A lysine on one of the target's helices stood out in the binding site, where a glutamate and two tyrosines of the starting nanobody converged on it. The target was a BadF/BadG/BcrA/BcrD ATPase family protein from Bacillaceae, possibly a single domain of it. All interfaces were model-generated, and effects on binding were predicted from them rather than measured.

Target sequence: MIAHAALLKGEDGILTISGTGSISVGINKDLQCACGGWGHILGDEGSGYWIALQAFIQMCREDDYGLPVSPLSKEILEKLHYYNIPEIKKFVYSASKGEIASFVPIVVDQASKGNELAQIILIKAGEHLAQTTLSVYKKCHFHDNIKVAAKGSILTNIPLVRDTFVKTIKKYKPDTTFILKDTSSTLGCYYLALKSMNKES

Starting nanobody: EVQLLESGGGLVQPGGSLRLSCAASGRTLSEAYMAWFRQAPGKERELVSEIYSGGFKNYADSVKGRFTISRDNSKNTLYLQMNSLKPEDTAVYYCNALGLEDSSAHTYWGQGTLVTVSS

Structure prediction before any mutation:
Amino acid sequence: MIAHAALLKGEDGILTISGTGSISVGINKDLQCACGGWGHILGDEGSGYWIALQAFIQMCREDDYGLPVSPLSKEILEKLHYYNIPEIKKFVYSASKGEIASFVPIVVDQASKGNELAQIILIKAGEHLAQTTLSVYKKCHFHDNIKVAAKGSILTNIPLVRDTFVKTIKKYKPDTTFILKDTSSTLGCYYLALKSMNKES
Amino acid sequence: EVQLLESGGGLVQPGGSLRLSCAASGRTLSEAYMAWFRQAPGKERELVSEIYSGGFKNYADSVKGRFTISRDNSKNTLYLQMNSLKPEDTAVYYCNALGLEDSSAHTYWGQGTLVTVSS
Repeated sequence: MIAHAALLKGEDGILTISGTGSISVGINKDLQCACGGWGHILGDEGSGYWIALQAFIQMCREDDYGLPVSPLSKEILEKLHYYNIPEIKKFVYSASKGEIASFVPIVVDQASKGNELAQIILIKAGEHLAQTTLSVYKKCHFHDNIKVAAKGSILTNIPLVRDTFVKTIKKYKPDTTFILKDTSSTLGCYYLALKSMNKES
Repeated sequence: EVQLLESGGGLVQPGGSLRLSCAASGRTLSEAYMAWFRQAPGKERELVSEIYSGGFKNYADSVKGRFTISRDNSKNTLYLQMNSLKPEDTAVYYCNALGLEDSSAHTYWGQGTLVTVSS
């Protein structure tokens, strides 16, 4: 609510946040809606946690199918100081959401080097965030000419995620105006981030 | 201020080839998301092919294997190589680009270039 008001200056619209977790919130006059925000077990599609988790899941598939260890998997193993893929299980099942999400920079770096699997993970993250935003559009009964604000490092700092997010929404809602601020100092954003993305209570 | 100008359309026989170009002006669009769309008479505009920042490319199923998207950053130009053309490819082809400006995302469209594949 506070982050929505700060970025949209109290106007109607949708705020989509992606950091460690993800959520979309809409205000249409007296109607307030949220989609996503179910946490890493039930949701968080397109979040930093989700992106990193897709990379770990792909590592498991490589091992199950007897495939060579990919460059993406090698970089993850090196960061963990592990020798082989089966070792990741003890990390993943004991790590916090934030520790898992800390692997996003490896996925981003691999995508920048042309790794197609990493690129697909990031594109799908953007699609998921857009679909969650479009769900708020429907749930809140928005008309044309709405504003969509984007917040969080995943959505604002990763071009593949951001561009996919925008173009996917524009496909169905071409009159959408986007606000892509760097708002790390916005007080409302800290409140929503503490509540939805990092559950360390 | 950003302008996209398509060229390379024309009349071609089935099985023929054309190369479309989209020259951008007013701003450098290297690393930008860019795409080709088309609109046949009486139909809605549809995505044909796209290229993301970092070079990832995607194609509609109907053109996969026949069309190739590419970009020359030094010329600020997007291309679509169209091979094995079919009458069903007849449409106005549009260039599309996504730009960022002052924390806002903007989309740009060209005026289109007509491709006719005569049976």

Numbering is sequential along each chain, not by an antibody scheme. Each mutant was made from the parent, the best binder up to that point, and compared with it.

Mutant 1 combined E50->K, Y52->F and F56->L in CDR2. E50 had formed a salt bridge with that lysine, target K167; Y52 had hydrogen-bonded to it, and F56 had rested on target E116, Q119, I120 and I123. Predicted affinity fell sharply. No reliable pose emerged; repulsion between binder K50 and target K167 was a plausible cause, though not separable from the other edits.

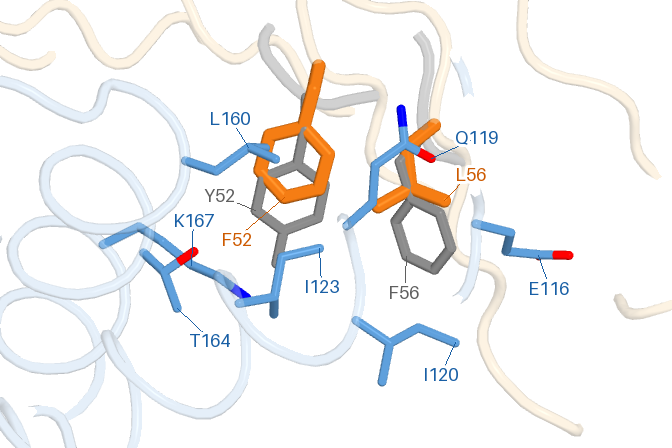
Y52->F and F56->L laid onto the parent's pose, with old side chains gray, new ones orange, and target E116, Q119, I120, I123, L160, T164 and K167 blue. Each close-up shows one of several predicted models, with close polar atoms joined by dashes; the discussion ignores those that don't recur across predictions.

Mutant 2 carried T107->E in CDR3, where threonine had touched target K170. It ranked lower. The glutamate lay against K170 without forming a salt bridge, so its charge may have gone uncompensated. At target D163, binder S53 gained a hydrogen bond while binder L98 lost contact.

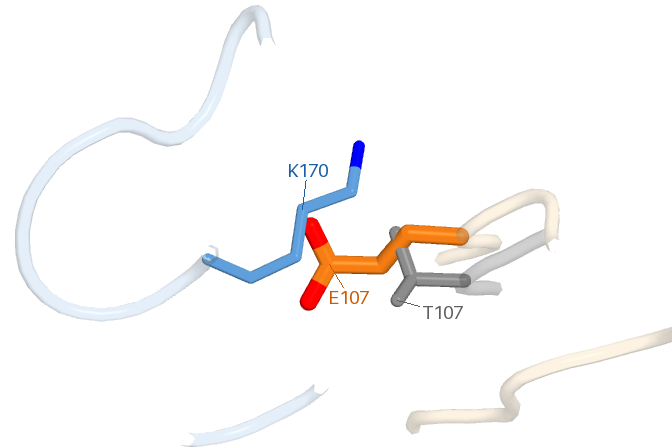
T107->E beside target K170.

Mutant 3 paired F56->Y, on the target's E116–I123 helical patch, with S104->I in CDR3, where serine had grazed target F178. The calculation strongly favored it, and it became the parent. Both positions kept their partners, but binder L100 reached target L180, and binder A105 made a backbone hydrogen bond with F178. Better seating of CDR3 along the target strand may have helped, although neither edit was tested alone.

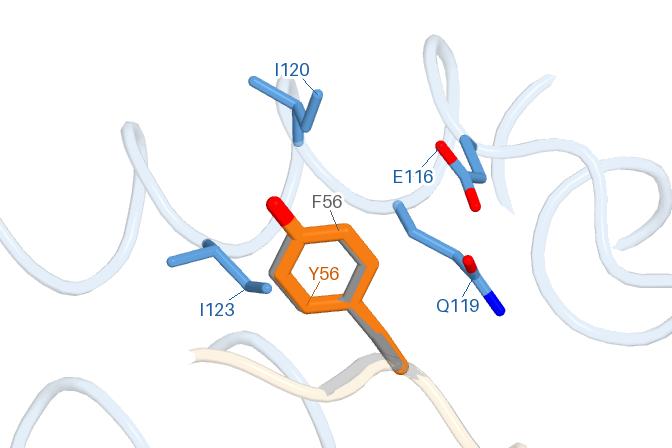
F56->Y with target E116, Q119, I120 and I123.

Mutant 4 introduced Y56->V on that same patch and I104->V at the edge of target F178. It ranked far lower. V56 touched only target Q119 and L160, and CDR3 lost packing against target R162 and F178, although binder S53 gained hydrogen bonds to target D163. Valine was probably too small to cover the helix as the ring had.

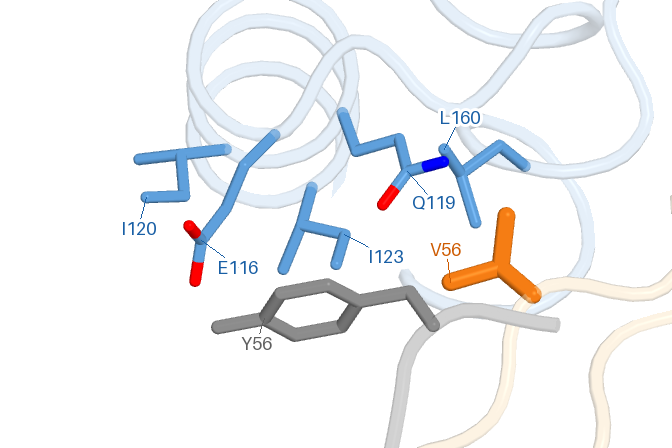
Y56->V with target E116, Q119, I120, I123 and L160.

In mutant 5, E50->Q replaced the salt-bridge partner of target K167, and L98->N replaced a CDR3 leucine lying on target D163 and V166. The pair was computed to be highly unfavorable. The binder could not be placed with confidence; losing the charge pair, the nonpolar packing or both could have been responsible.

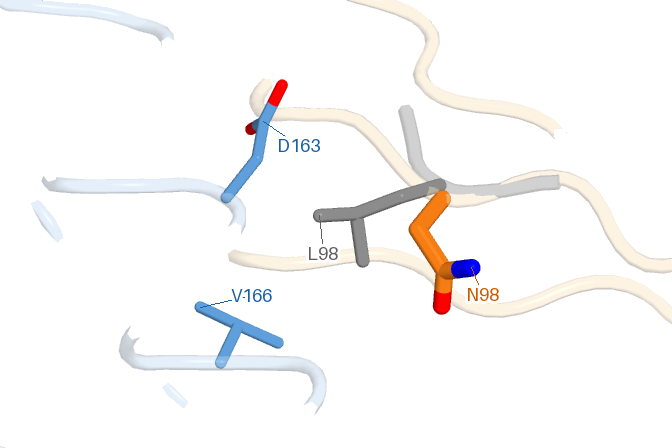
L98->N laid onto the parent's pose, with target D163 and V166.

Mutant 6 carried Y52->F alone. The tyrosine had lain against target I123, L160 and K167, hydrogen-bonding to the lysine. Predicted affinity was essentially unchanged, and the parent was kept. Phenylalanine preserved the packing without the hydrogen bond, suggesting that the hydroxyl added little.

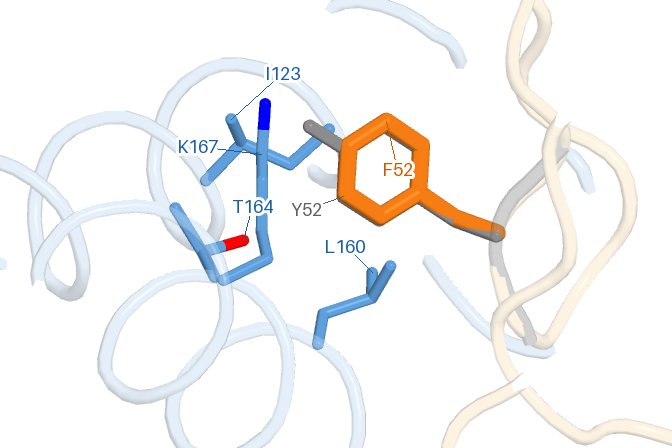
Y52->F with target I123, L160, T164 and K167.

Mutant 7 combined Y52->E, Y56->H and T107->Q. The two tyrosines had shared target I123, and the threonine had touched target K170. By the model, it was much less likely to bind. Its pose was uncertain, but more polar side chains plausibly suited the target's isoleucines and leucine poorly.

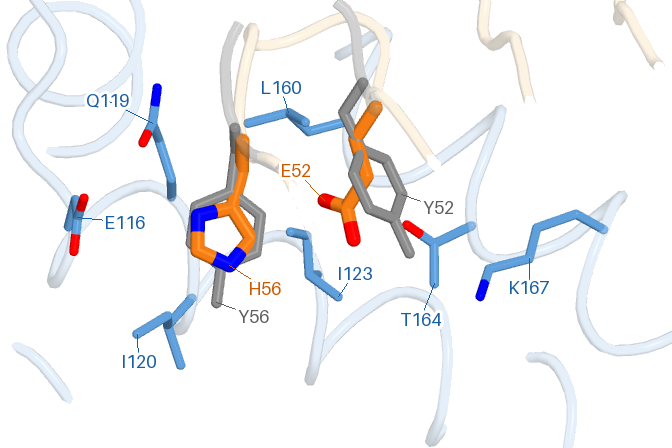
Y52->E and Y56->H laid onto the parent's pose, with target E116, Q119, I120, I123, L160, T164 and K167.

Mutant 8 joined Y33->K in CDR1 with Y52->V. Both rings had contacted target K167, and Y33 had also covered target D163. The calculation strongly disfavored it and gave no dependable pose. Lost aromatic packing or a new positive charge near K167 may have contributed.

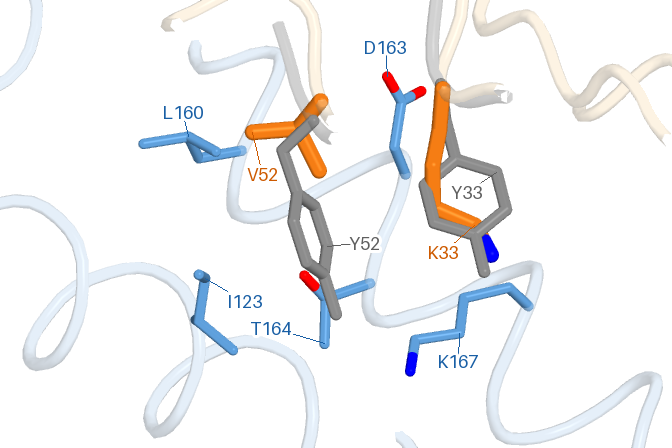
Y33->K and Y52->V laid onto the parent's pose, with target I123, L160, D163, T164 and K167.

Mutant 9 carried S53->N, Y56->S and I104->V. S53 had skimmed target P159 and L160, Y56 had covered the helical patch, and I104 had grazed target F178. Predicted affinity dropped steeply. The new contacts were uncertain, but removal of the ring at binder position 56 was again a likely contributor.

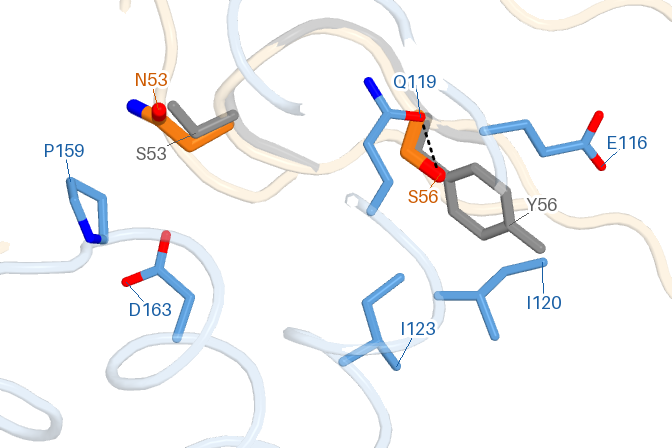
Y56->S and S53->N with target E116, Q119, I120, I123, P159 and D163.

Mutant 10 isolated I104->V, at the marginal contact with target F178. It ranked about level with the parent and was not carried forward. Valine made equally little contact, which pointed to the CDR2 edits as the source of the losses in mutants 4 and 9.

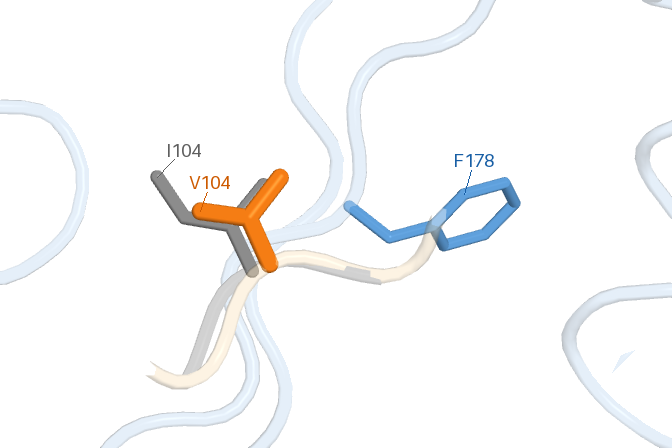
I104->V beside target F178.

Mutant 11 introduced G54->R in CDR2, where glycine had only brushed target Q119. The edit was computed to be very unfavorable. Arginine met target S112 and made a backbone hydrogen bond to Q119, but CDR3 lost the contacts with target L180 and F178 gained in mutant 3. Accommodating the long, charged side chain may have shifted the binder.

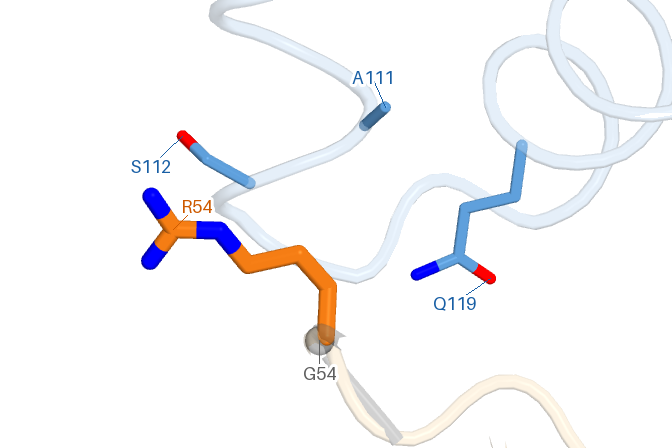
G54->R with target A111, S112 and Q119.

Mutant 12 combined S53->P, N58->R and L100->Y. S53 had scarcely reached target P159 and L160, N58 in CDR2 had no consistent partner, and L100 had rested on target R162 and L180. Predicted affinity rose, making this the parent. P53 settled against target P159, L160 and D163, and R58 formed a salt bridge with target E127. Y100 kept the leucine's partners and hydrogen-bonded to R162 and D163. Binder Y33 also gained a backbone hydrogen bond to D163, while binder T107 loosened from target K170. Any of the three edits could have supplied the benefit.

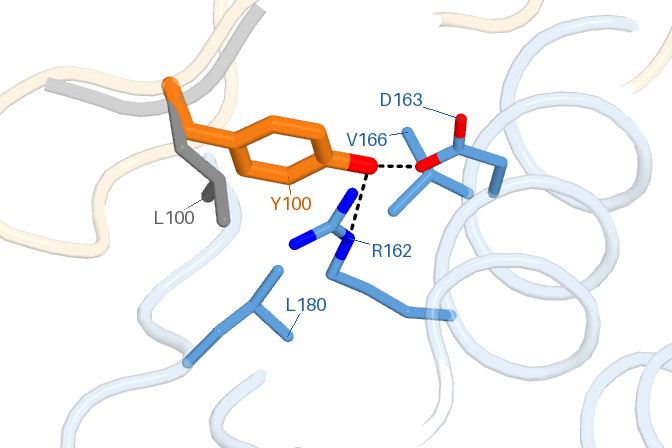
L100->Y with target R162, D163, V166 and L180.

Mutant 13 carried G54->F, at a glycine that by then made a backbone hydrogen bond to target Q119. It ranked higher and became the parent. Phenylalanine retained that bond and added contacts with target V108, A111, S112 and L160. This largely nonpolar surface probably suited a ring better than a charge, although arginine had been tried in a different parent.

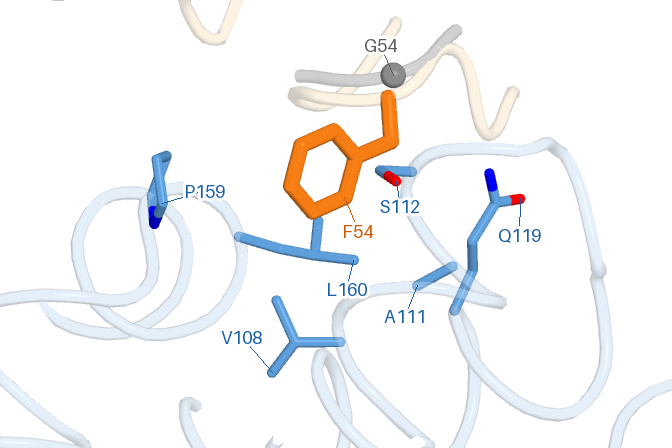
G54->F with target V108, A111, S112, Q119, P159 and L160.

Mutant 14 paired Y33->D, where tyrosine had covered target D163 and K167, with F54->L on the surface around target V108. By the model, it was far less likely to bind. No trustworthy pose was found; aspartate may have been repelled by D163, and both edits removed aromatic surface.

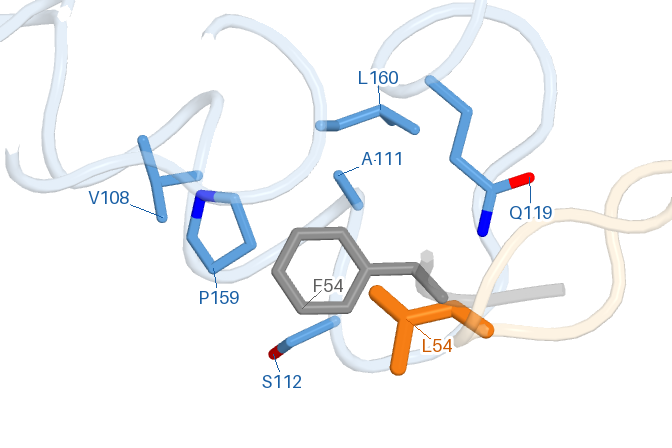
F54->L with target V108, A111, S112, Q119, P159 and L160.

Mutant 15 introduced T107->I, where threonine had retained only a glancing contact with target K170. The calculation showed no clear preference, so the parent stayed. Isoleucine packed against K170, apparently adding little.

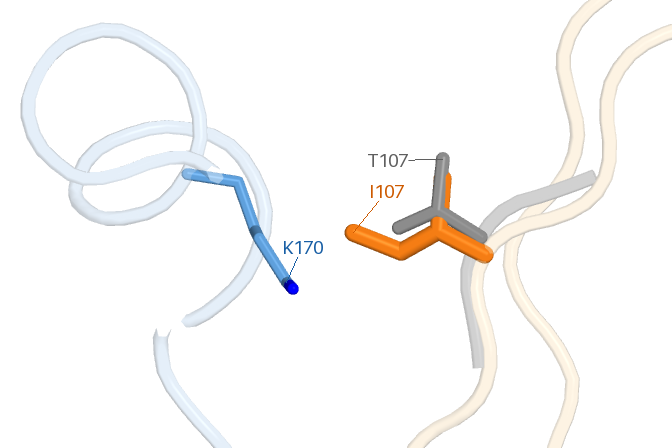
T107->I beside target K170.

The best design overall was mutant 13, carrying S53->P, G54->F, F56->Y, N58->R, L100->Y and S104->I. It ranked far above the start, and its interface was predicted with confidence.

Final nanobody: EVQLLESGGGLVQPGGSLRLSCAASGRTLSEAYMAWFRQAPGKERELVSEIYPFGYKRYADSVKGRFTISRDNSKNTLYLQMNSLKPEDTAVYYCNALGYEDSIAHTYWGQGTLVTVSS

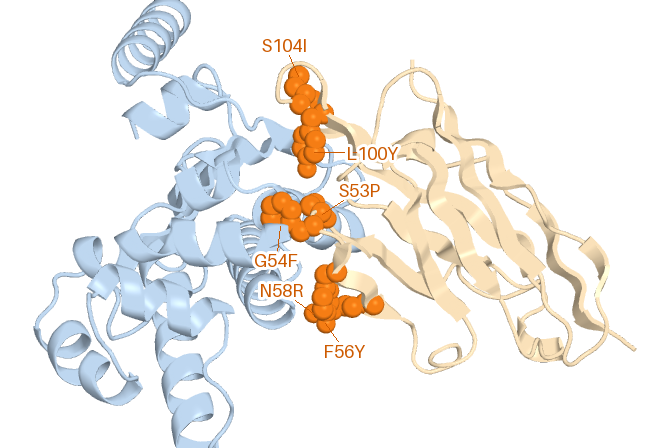
The final complex, with the target pale blue, the binder pale orange, and side chains that differ from the start as orange spheres.

The predictions favored a binder whose CDR2 laid aromatic rings across the target's helices: tyrosine or phenylalanine at position 52 against target I123 and L160, phenylalanine at 54 near target V108, and a large ring at 56 over target I120 and I123. Around target K167, the best design kept binder Y33 and the acidic E50, with nonpolar L98 on target V166, although these were only ever edited in combination. Proline at 53, arginine at 58 facing target E127, and tyrosine at 100 facing target R162 and D163 were favored as a group. Backbone pairing of binder S103 and A105 with target L180 and F178 completed the interface, while binder positions 104 and 107 tolerated valine and isoleucine, respectively. The calculation disfavored small side chains at 56, arginine at 54, glutamate at 107, and combinations that removed the acid at 50 or the rings at 33 or 52.